# Redesigning an antibody against phosphoheptose isomerase

The target is phosphoheptose isomerase: MKDLVRRQLALSIATMQAVHDSDEIHDTMVEIGRLTADAMRNGKKLLVAGNGGSAADAQHLVAEFVVRLTVNRPALRAIALTTDTSILTATGNDFGYDAVFSRQIEALGQEGDVFLGISTSGNSPNILLGMAEARRLGLTTIGFTGNGGGKMREACDYNVIIPSTTTMNIQESHLALEHIFCMIVERFTFGMDFDKAPQIVSE

The starting antibody Fv, with its heavy (H:) and light (L:) chains each numbered sequentially: VH: EVQLVQSGAEVKKPGASVKVSCKASGYTYTNNYFHWVRQAPGQGLEWMGRINFNVGSTNYAQKFQGRVTMTRDTSISTAYMELSRLRSDDTAVYYCARRFLEYWGQGTLVTVSS VL: QSVLTQPPSVSEAPRQRVTISCSGSSSNFGEHIIHWYQQLPGKAPKLLIYYDDDRPAGVSDRFSGSKSGTSASLAISGLQSEDEADYYCAAESLATLDIVFGGGTKLTVL

Predicted structure:
């Protein structure tokens, strides 16, 4: 069983190395961070959705925005569309599960907001319908994917495509990049110094 | 309807450079790759590379690394491919294409002769 | 870098079925999406099949694609004289999104 642990960790390392080596991913991360910070400064918000482990990732990312990552700063406006069980069950029952994110975007999305959808395949129907609704309402659409991006490649204005076909390794890289996304957004929003180590400030 | 309109045919001498344009009209997909593909007379298709139109990042086929430059101007929905240090075997029709190479330009003949 | 091998030519009678093969040289062929293109003389290529077996709108259901192991196939049923063309497979890497074309297959309808 130690060999299984070593082999699985080697796959995780190889995927992260490929992400580290991708200038396109880095350029995309900086651009989506800049545009999201611009949205924050204009009173707009981030909406985040995903399924399964990616639903937990959506909630995780939103907590980093609303509460803080590692440094004390004002709250950033973000909502996870994966957490209200009354909305999810009622939408699923009345309109079908494909509509669970698009219905919330219809209710909550405003022109200039940002929708970030997480789908390891890039083909999740409820994320794709969310992307279509976000685009209709004038939101910027961002996809965190793998597997070559799937249909989200065309549905999203920006795509972060993990160079892997293995769901677990894609999700590991998504979470790492979600932390980095939050770092970029807070720094552009508040003019923080990128060169200094973050400190937790007692207030 | 998406349309890709390329610049006109060019005749170049060996050692020169050529820059081909590709203007998109119709539905503008905000995150589409522009690909460049060439075809020498009587030969098959050869992928040269792509540009991420929204971000500006490029990826080139190894054969063209160091000779090709792909750029874009988002304000006029136009992609560009420049090939330098031309040789006679660069004589080909150069195509731009989008969306899994579903939409193709009309092609641009580049002739390299002394 | 993958090399895609196609037969240089195939021929078949009208109304019959023909299959054009596309073989990869890499053990990672399953890490690629296969697309198929038709090129009529003097024309730009036309997408027939993408994502291994999907047809874009406006492409006849006489065309079908499949992929298995290190090989992919384009099948054309009910052959018509208008199907005389060059046919290319292309492999798109899921890791890099880089594209490699096969050498092309000339189809003759006898």
């Amino acid at each position: 069983m130690k060999d299984l642990v070593r082999r699985q960790l080697a796959l995780s390392i190889a995927t992260m190395q490929a992400v580290h080596d991708s200038d396109e991913i880095h350029d995309t991360m900086v651009e989506i961070g800049r545009l999201t910070a611009d949205a924050m400064r204009n009173g707009k918000k981030l909406l985040v959705a995903g399924n399964g482990g990616s639903a937990a990732d959506a909630q995780h990312l939103v907590a980093e925005f609303v509460v803080r990552l590692t440094v004390n700063r004002p709250a950033l406006r973000a909502i996870a569309l994966t957490t209200d069980t009354s909305i999810l069950t009622a939408t699923g029952n009345d309109f079908g599960y494909d509509a669970v994110f698009s219905r919330q975007i219809e209710a909550l999305g405003q022109e200039g907001d940002v929708f970030l959808g997480i789908s390891t395949s890039g083909n999740s129907p409820n994320i794709l319908l969310g992307m279509a609704e976000a685009r209709r309402l004038g939101l910027t659409t961002i996809g965190f994917t793998g597997n070559g991006g799937g249909k989200m490649r065309e549905a999203c204005d920006y795509n972060v495509i993990i160079p892997s076909t293995t769901t677990m390794n894609i999700q590991e890289s998504h979470l790492a990049l979600e932390h980095i996304f939050c770092m970029i957004v807070e720094r552009f929003t508040f003019g923080m110094d990128f060169d200094k180590a973050p400190q937790i400030v007692s207030e | 309807e998406v349309q890709l309109v390329q610049s006109g045919a060019e005749v170049k001498k060996p050692g020169a450079s050529v820059k081909v344009s590709c203007k998109a009209s119709g539905y503008t997909y905000t995150n589409n790759y522009f690909h460049w593909v060439r075809q020498a007379p009587g030969q098959g298709l050869e992928w040269m590379g792509r540009i991420n139109f929204n971000v500006g990042s490029t990826n080139y086929a190894q054969k063209f690394q160091g000779r090709v430059t792909m750029t874009r101007d988002t304000s006029i929905s136009t992609a560009y491919m420049e090939l330098s240090r031309l040789r006679s075997d660069d004589t080909a029709v150069y195509y731009c294409a989008r969306r899994f190479l579903e939409y193709w330009g009309q092609g641009t003949l580049v002739t390299v002769s002394s | 870098q993958s090399v895609l091998t196609q037969p240089p030519s195939v021929s078949e009678a009208p109304r019959q079925r023909v299959t054009i093969s596309c073989s990869g040289s890499s053990s990672n062929f399953g890490e690629h999406i296969i697309h198929w293109y038709q090129q009529l003389p003097g024309k730009a290529p036309k997408l027939l099949i993408y994502y291994d077996d999907d047809r874009p709108a406006g492409v006849s259901d006489r065309f079908s694609g499949s992929k298995s192991g290190t090989s992919a196939s384009l099948a054309i049923s009910g052959l018509q004289s208008e199907d005389e063309a060059d046919y290319y497979c292309a492999a798109e890497s899921l890791a890099t999104l880089d594209i490699v074309f096969g050498g092309g297959t000339k189809l003759t309808v006898l």

All structures and binding effects here are model predictions, and experiments might show something different.

## H:N59D

H:N59, in CDR-H2, only grazes the target's E24. What happens if it becomes aspartate?

The predicted effect is neutral, and the parent sequence stays. The new carboxylate sits near the like-charged E24, but this position may be too peripheral for repulsion to matter.

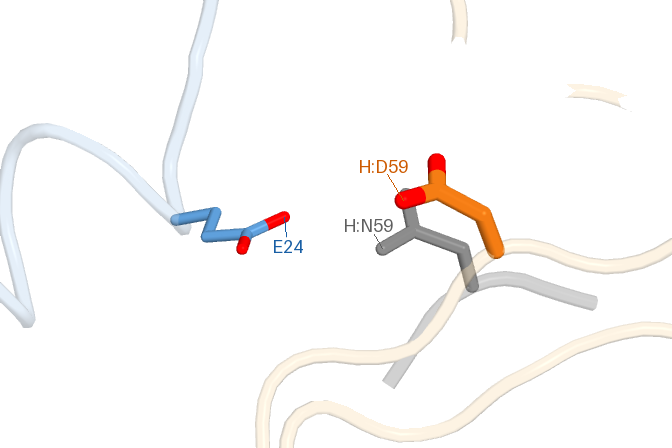
H:N59D beside E24, with the old side chain in gray, the new one in orange and the target in blue. These views use one predicted model apiece and draw its polar contacts as dashes; the text goes by what most predictions agree on, which may be fewer bonds.

## L:E31H

In CDR-L1, L:E31 hydrogen-bonds to the target's T165. How does histidine fare here?

It scores level with the parent sequence and is not kept. Histidine makes only faint contact with T165, so the lost bond probably contributes little.

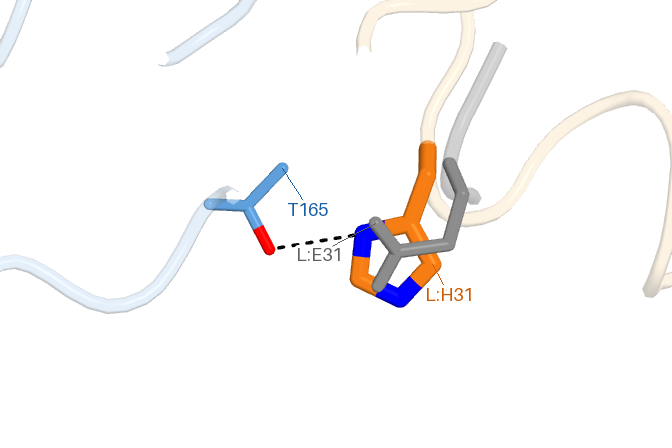
L:E31H near the target's T165.

## L:L94Q

L:L94, in CDR-L3, rests against the target's loop residues N147 and T165. What does a polar glutamine do there?

Predicted binding hardly moves, so leucine stays. Glutamine keeps those contacts and adds G148, suggesting that this polar patch does not require a hydrophobic partner.

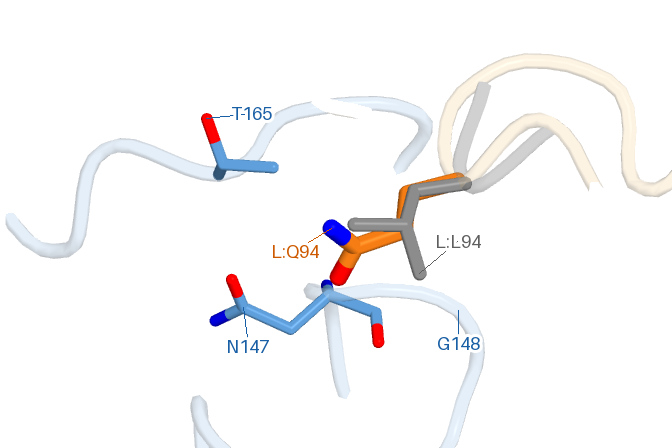
L:L94Q with the target's N147, G148 and T165.

## H:N54W and H:R99A

H:N54, in CDR-H2, hydrogen-bonds to the backbone of the target's D157 and leans on Y158. H:R99, in CDR-H3, forms a salt bridge with E154. What if they become tryptophan and alanine?

This design is far less likely to bind, by the model, and is dropped. Tryptophan still meets Y158 and alanine E154, but the hydrogen bond and salt bridge vanish. H:V55 also leaves Y158, while H:T30 gains R135 and L:L94 gains G148. The lost polar bonds are a plausible cause, though neither change is tested alone.

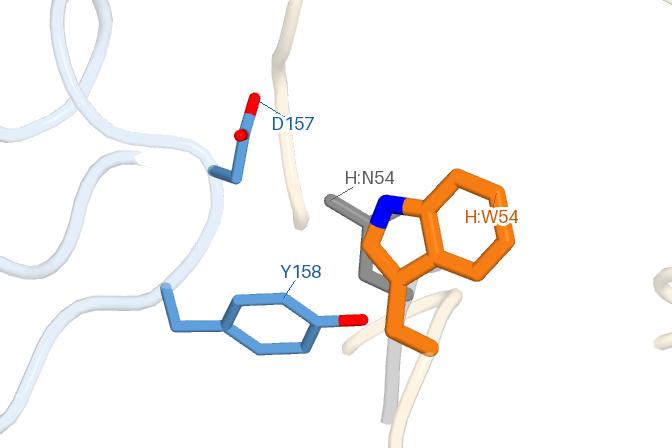
H:N54W with the target's D157 and Y158.

## L:L94K

L:L94 still lies against the target's N147 and T165. How does lysine compare?

The modelled interface improves, and this becomes the parent sequence. Like glutamine, lysine touches N147, G148 and T165, but it also makes a backbone-to-backbone hydrogen bond with G148. In CDR-L2, L:Y51 now reaches the target's K151, and L:D54 forms a salt bridge with it. The lysine has no salt bridge of its own, so the benefit may come from how the light chain settles.

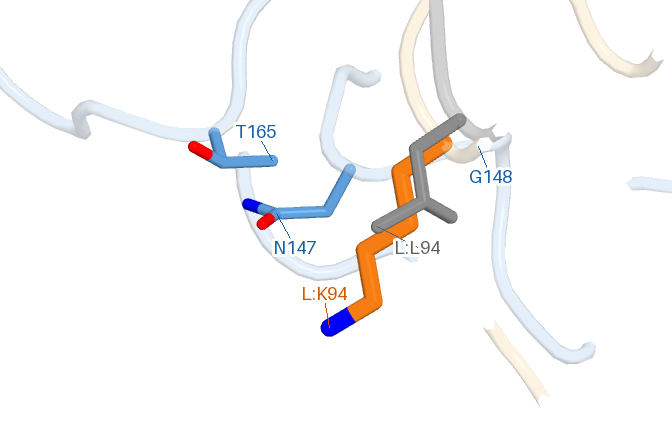
L:L94K with the target's N147, G148 and T165.

## H:N32R and H:N52P

H:N32, in CDR-H1, brushes the target's R153 and the stretch from C156 to N159. H:N52, in CDR-H2, hydrogen-bonds to E24. What do arginine and proline bring?

The predicted effect is strongly negative, and neither is kept. Arginine gains a salt bridge and a backbone hydrogen bond with E154, but approaches the like-charged R135. Proline touches E24 yet cannot donate a hydrogen bond. H:N31 picks up D157, while H:V55 loses T28 and Y158. Repulsion, the missing bond or a distorted CDR-H2 could each be responsible.

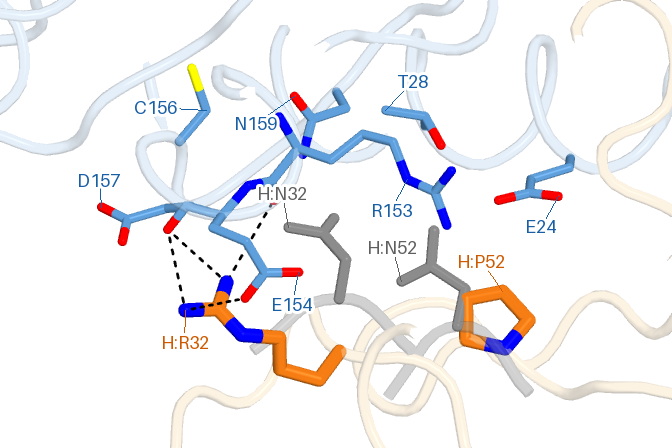
H:N32R and H:N52P among the target's E24, T28, R153, E154, C156, D157 and N159.

## H:Y33V and H:N59P

H:Y33, in CDR-H1, both presses against and hydrogen-bonds to the target's E24, which H:N59 merely skims. How do valine and proline do in their places?

The design scores below the parent sequence and is set aside. Valine has no lasting target contact, and proline remains marginal. H:N31 gains contacts with C156 and D157, and H:V55 trades T28 for the target's E31. Losing the tyrosine's hold on E24 seems the likelier cause, but proline may contribute.

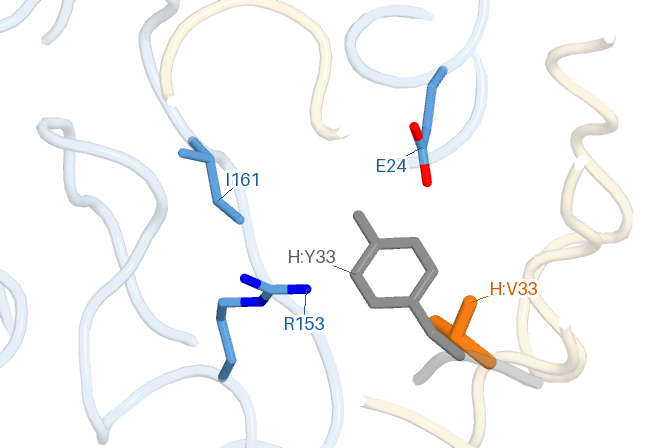
H:Y33V with the target's E24, R153 and I161.

## H:N31G and L:A95F

H:N31, in CDR-H1, has only a glancing contact with the target's E154, as does L:A95, in CDR-L3, with P163. What follows from shrinking the first to glycine and enlarging the second to phenylalanine?

The pair is predicted to boost binding, and both enter the parent sequence. Glycine lies loosely near R153, E154 and C156, while phenylalanine spreads across P163, S164 and T165. Covering loop surface beyond alanine's reach could explain the gain, although the glycine's share is unknown.

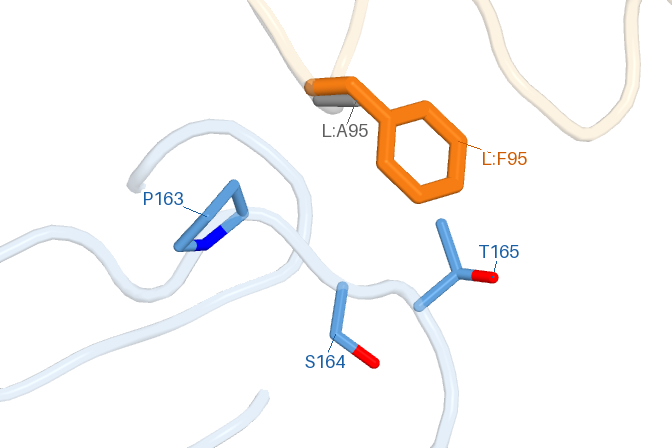
L:A95F with the target's P163, S164 and T165.

## H:R99K

In the current parent sequence, H:R99 lies against the target's E154 without a steady salt bridge. Does lysine behave differently?

By the model, the design is about as likely to bind, so arginine remains. Lysine keeps the contact, and H:Y27 gains a hydrogen bond to E154. Either long, positive side chain appears to suit this acidic neighbor.

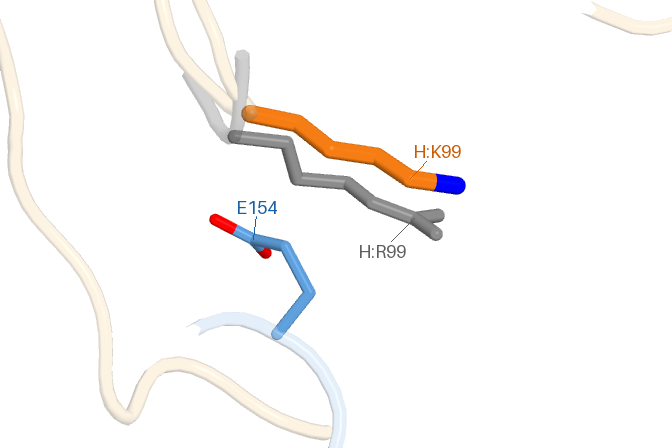
H:R99K beside the target's E154.

## H:N54R

H:N54 still bonds to the backbone of the target's D157 and touches Y158. What would arginine do here?

The modelled interface is no better or worse, and the change is not adopted. Arginine preserves both interactions and adds packing and a salt bridge with D157. However, H:R50 loses its salt bridge to E24, and H:V55 slips off T28 and Y158. The gains and losses may simply cancel.

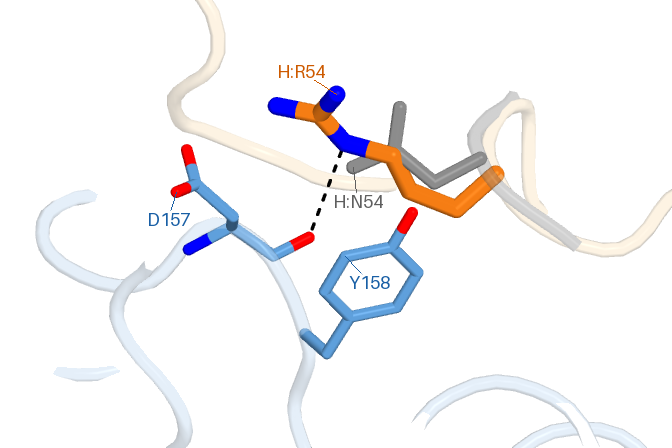
H:N54R with the target's D157 and Y158.

## L:F95I

L:F95 covers the target's P163, S164 and T165. Does it matter if isoleucine replaces the ring?

The two score about equally, and phenylalanine stays. Isoleucine keeps P163 and S164 while giving up T165. This suggests that a sizeable hydrophobic side chain is enough, aromatic or not.

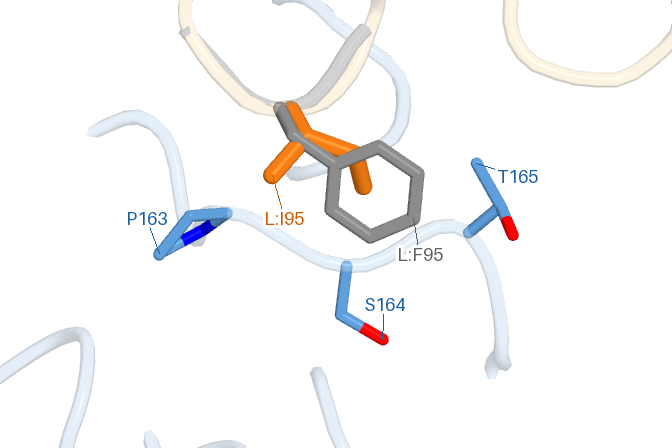
L:F95I with the target's P163, S164 and T165.

## H:Y29I and H:Y33M

In CDR-H1, H:Y29 just reaches the target's D157, while H:Y33 rests on E24 and hydrogen-bonds to it. What if isoleucine and methionine replace these tyrosines?

The modelled interface deteriorates, so both tyrosines stay. Isoleucine makes no stable contact, and methionine only brushes E24, having no hydroxyl to offer its carboxylate. As with H:Y33V, suspicion falls on the lost E24 bond, though again a second change is present.

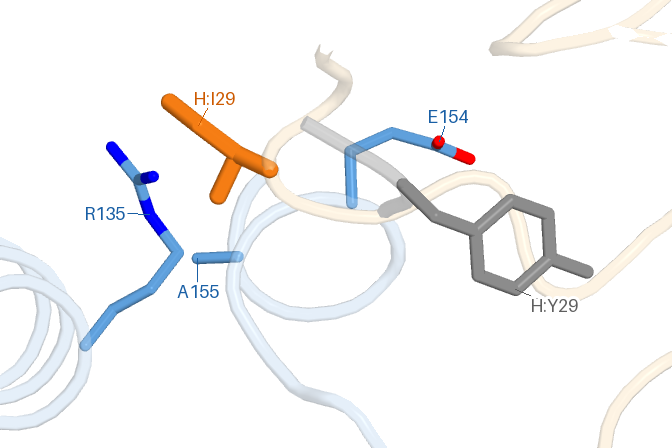
H:Y29I with the target's R135, E154 and A155, the old binder overlaid on the new pose.

## H:N32Q

H:N32 sits lightly against the target's R153 and C156 through N159. What difference does glutamine's extra methylene make?

There is essentially no predicted effect, and asparagine is retained. Glutamine skims D157, Y158 and N159, while H:V55 shifts from T28 to the target's E31. Exchanging one loosely engaged amide for another apparently matters little.

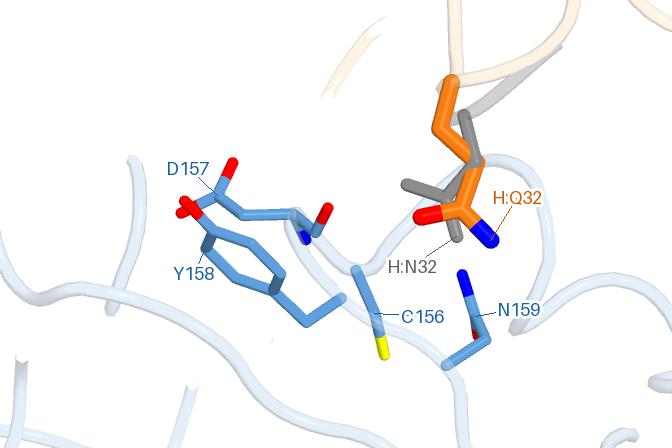
H:N32Q with the target's C156, D157, Y158 and N159.

## H:Y29P

H:Y29 has only its faint contact with the target's D157. How does proline fare here?

It scores on a par with the parent sequence and is not carried forward. Proline makes no steady target contact, so the tyrosine seems dispensable in this pose. That points further toward H:Y33M as the costly half of the earlier pair.

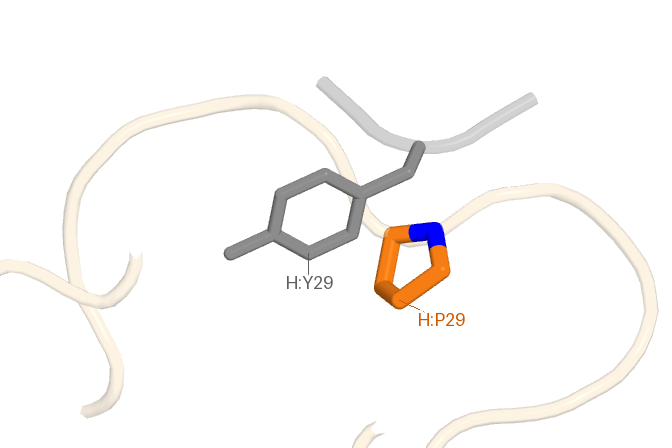
H:Y29P, with no target residue close enough to be drawn.

## L:Y51L

L:Y51, in CDR-L2, lies against the target's G150 and hydrogen-bonds to its backbone. What happens with leucine?

The design is more likely to bind, by the model, and becomes the parent sequence. Leucine gives up the hydrogen bond but nestles against G150 and K151. On the heavy chain, H:Y29 now hydrogen-bonds to the backbone of E154, and H:N32 to those of R153 and C156. The smaller side chain may let the antibody sit more snugly, bringing CDR-H1 into reach.

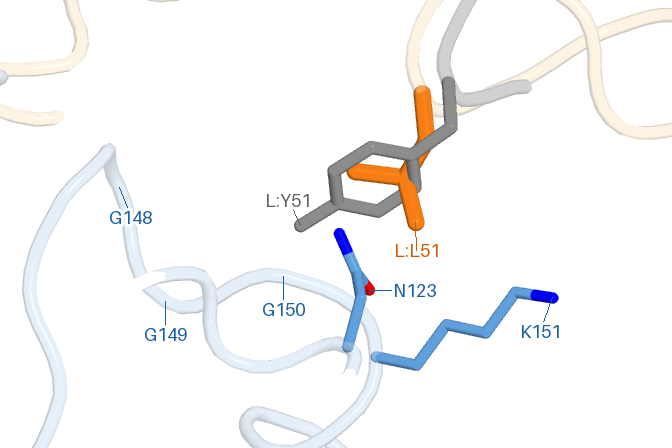
L:Y51L with the target's N123, G148, G149, G150 and K151.

## H:V55G and H:F100R

H:V55, in CDR-H2, contacts the target's D27, T28 and Y158. H:F100, in CDR-H3, lies along R153 and E154. What do glycine and arginine do in their places?

Together they are predicted to diminish binding, and the parent sequence stands. Glycine retains only a trace of contact with D27. Arginine forms a salt bridge with E154 and hydrogen-bonds to the G148 and G150 backbones, but lies close to the positive R153. H:T30, H:Y33 and H:N52 gain contacts, while H:Y29 and H:N32 lose their bonds to the target's backbone. Lost packing and charge repulsion may outweigh the additions, though the two changes cannot be separated.

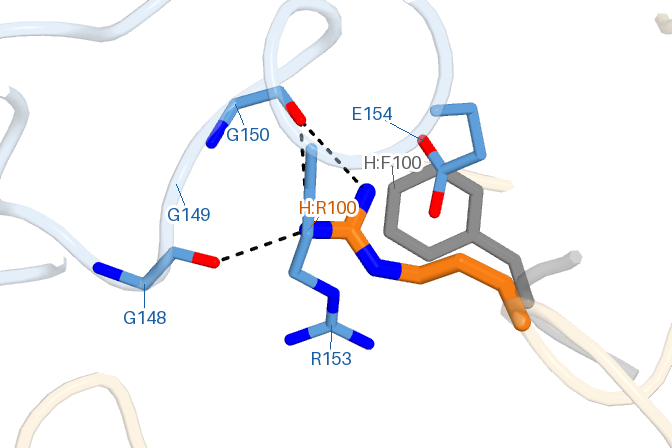
H:F100R with the target's G148, G149, G150, R153 and E154.

## What this target wants from a binder

The best design combines H:N31G, L:Y51L, L:L94K and L:A95F. It scores far above the starting antibody, with a confidently predicted interface.

Its sequence is: VH: EVQLVQSGAEVKKPGASVKVSCKASGYTYTGNYFHWVRQAPGQGLEWMGRINFNVGSTNYAQKFQGRVTMTRDTSISTAYMELSRLRSDDTAVYYCARRFLEYWGQGTLVTVSS VL: QSVLTQPPSVSEAPRQRVTISCSGSSSNFGEHIIHWYQQLPGKAPKLLIYLDDDRPAGVSDRFSGSKSGTSASLAISGLQSEDEADYYCAAESKFTLDIVFGGGTKLTVL

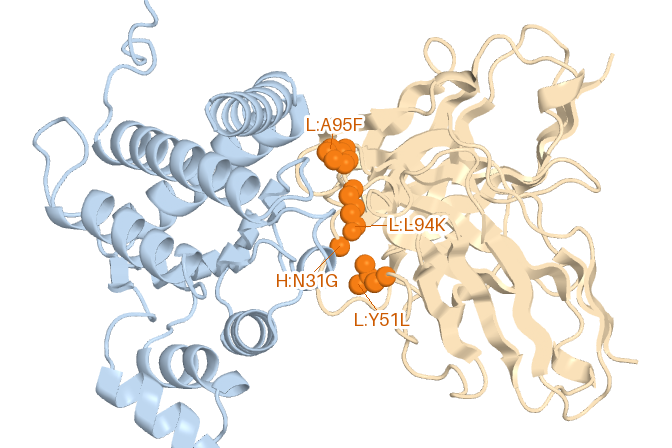
The final complex, with the target in pale blue, the binder in pale orange and the side chains that differ from the start as orange spheres.

The predictions favor keeping the heavy chain's polar contacts with the target's acidic residues. H:Y33, H:R50 and H:N52 bond to E24, and H:S57 to D27. H:R99 pairs with E154, where lysine also serves. H:N54 bonds to the D157 backbone, and H:N32 to the R153 and C156 backbones. Hydrophobic side chains fill in, with H:V55 against D27, T28 and Y158, and H:F100 against R153 and E154.

On the light chain, the model favors a close fit to the target's loops: leucine at L:51 against G150 and K151, lysine at L:94 beside N147 and T165, and a sizeable hydrophobe at L:95 over P163 and S164. L:D54 and L:E92 supply negative partners for K151 and R153.

The predictions argue against removing hydrogen-bond donors from E24 or the D157 backbone, trimming H:V55 or H:R99, and placing arginine near R135 or R153, although each of these warnings comes from paired changes. A new salt bridge is not enough to improve predicted binding when established contacts are lost along the way.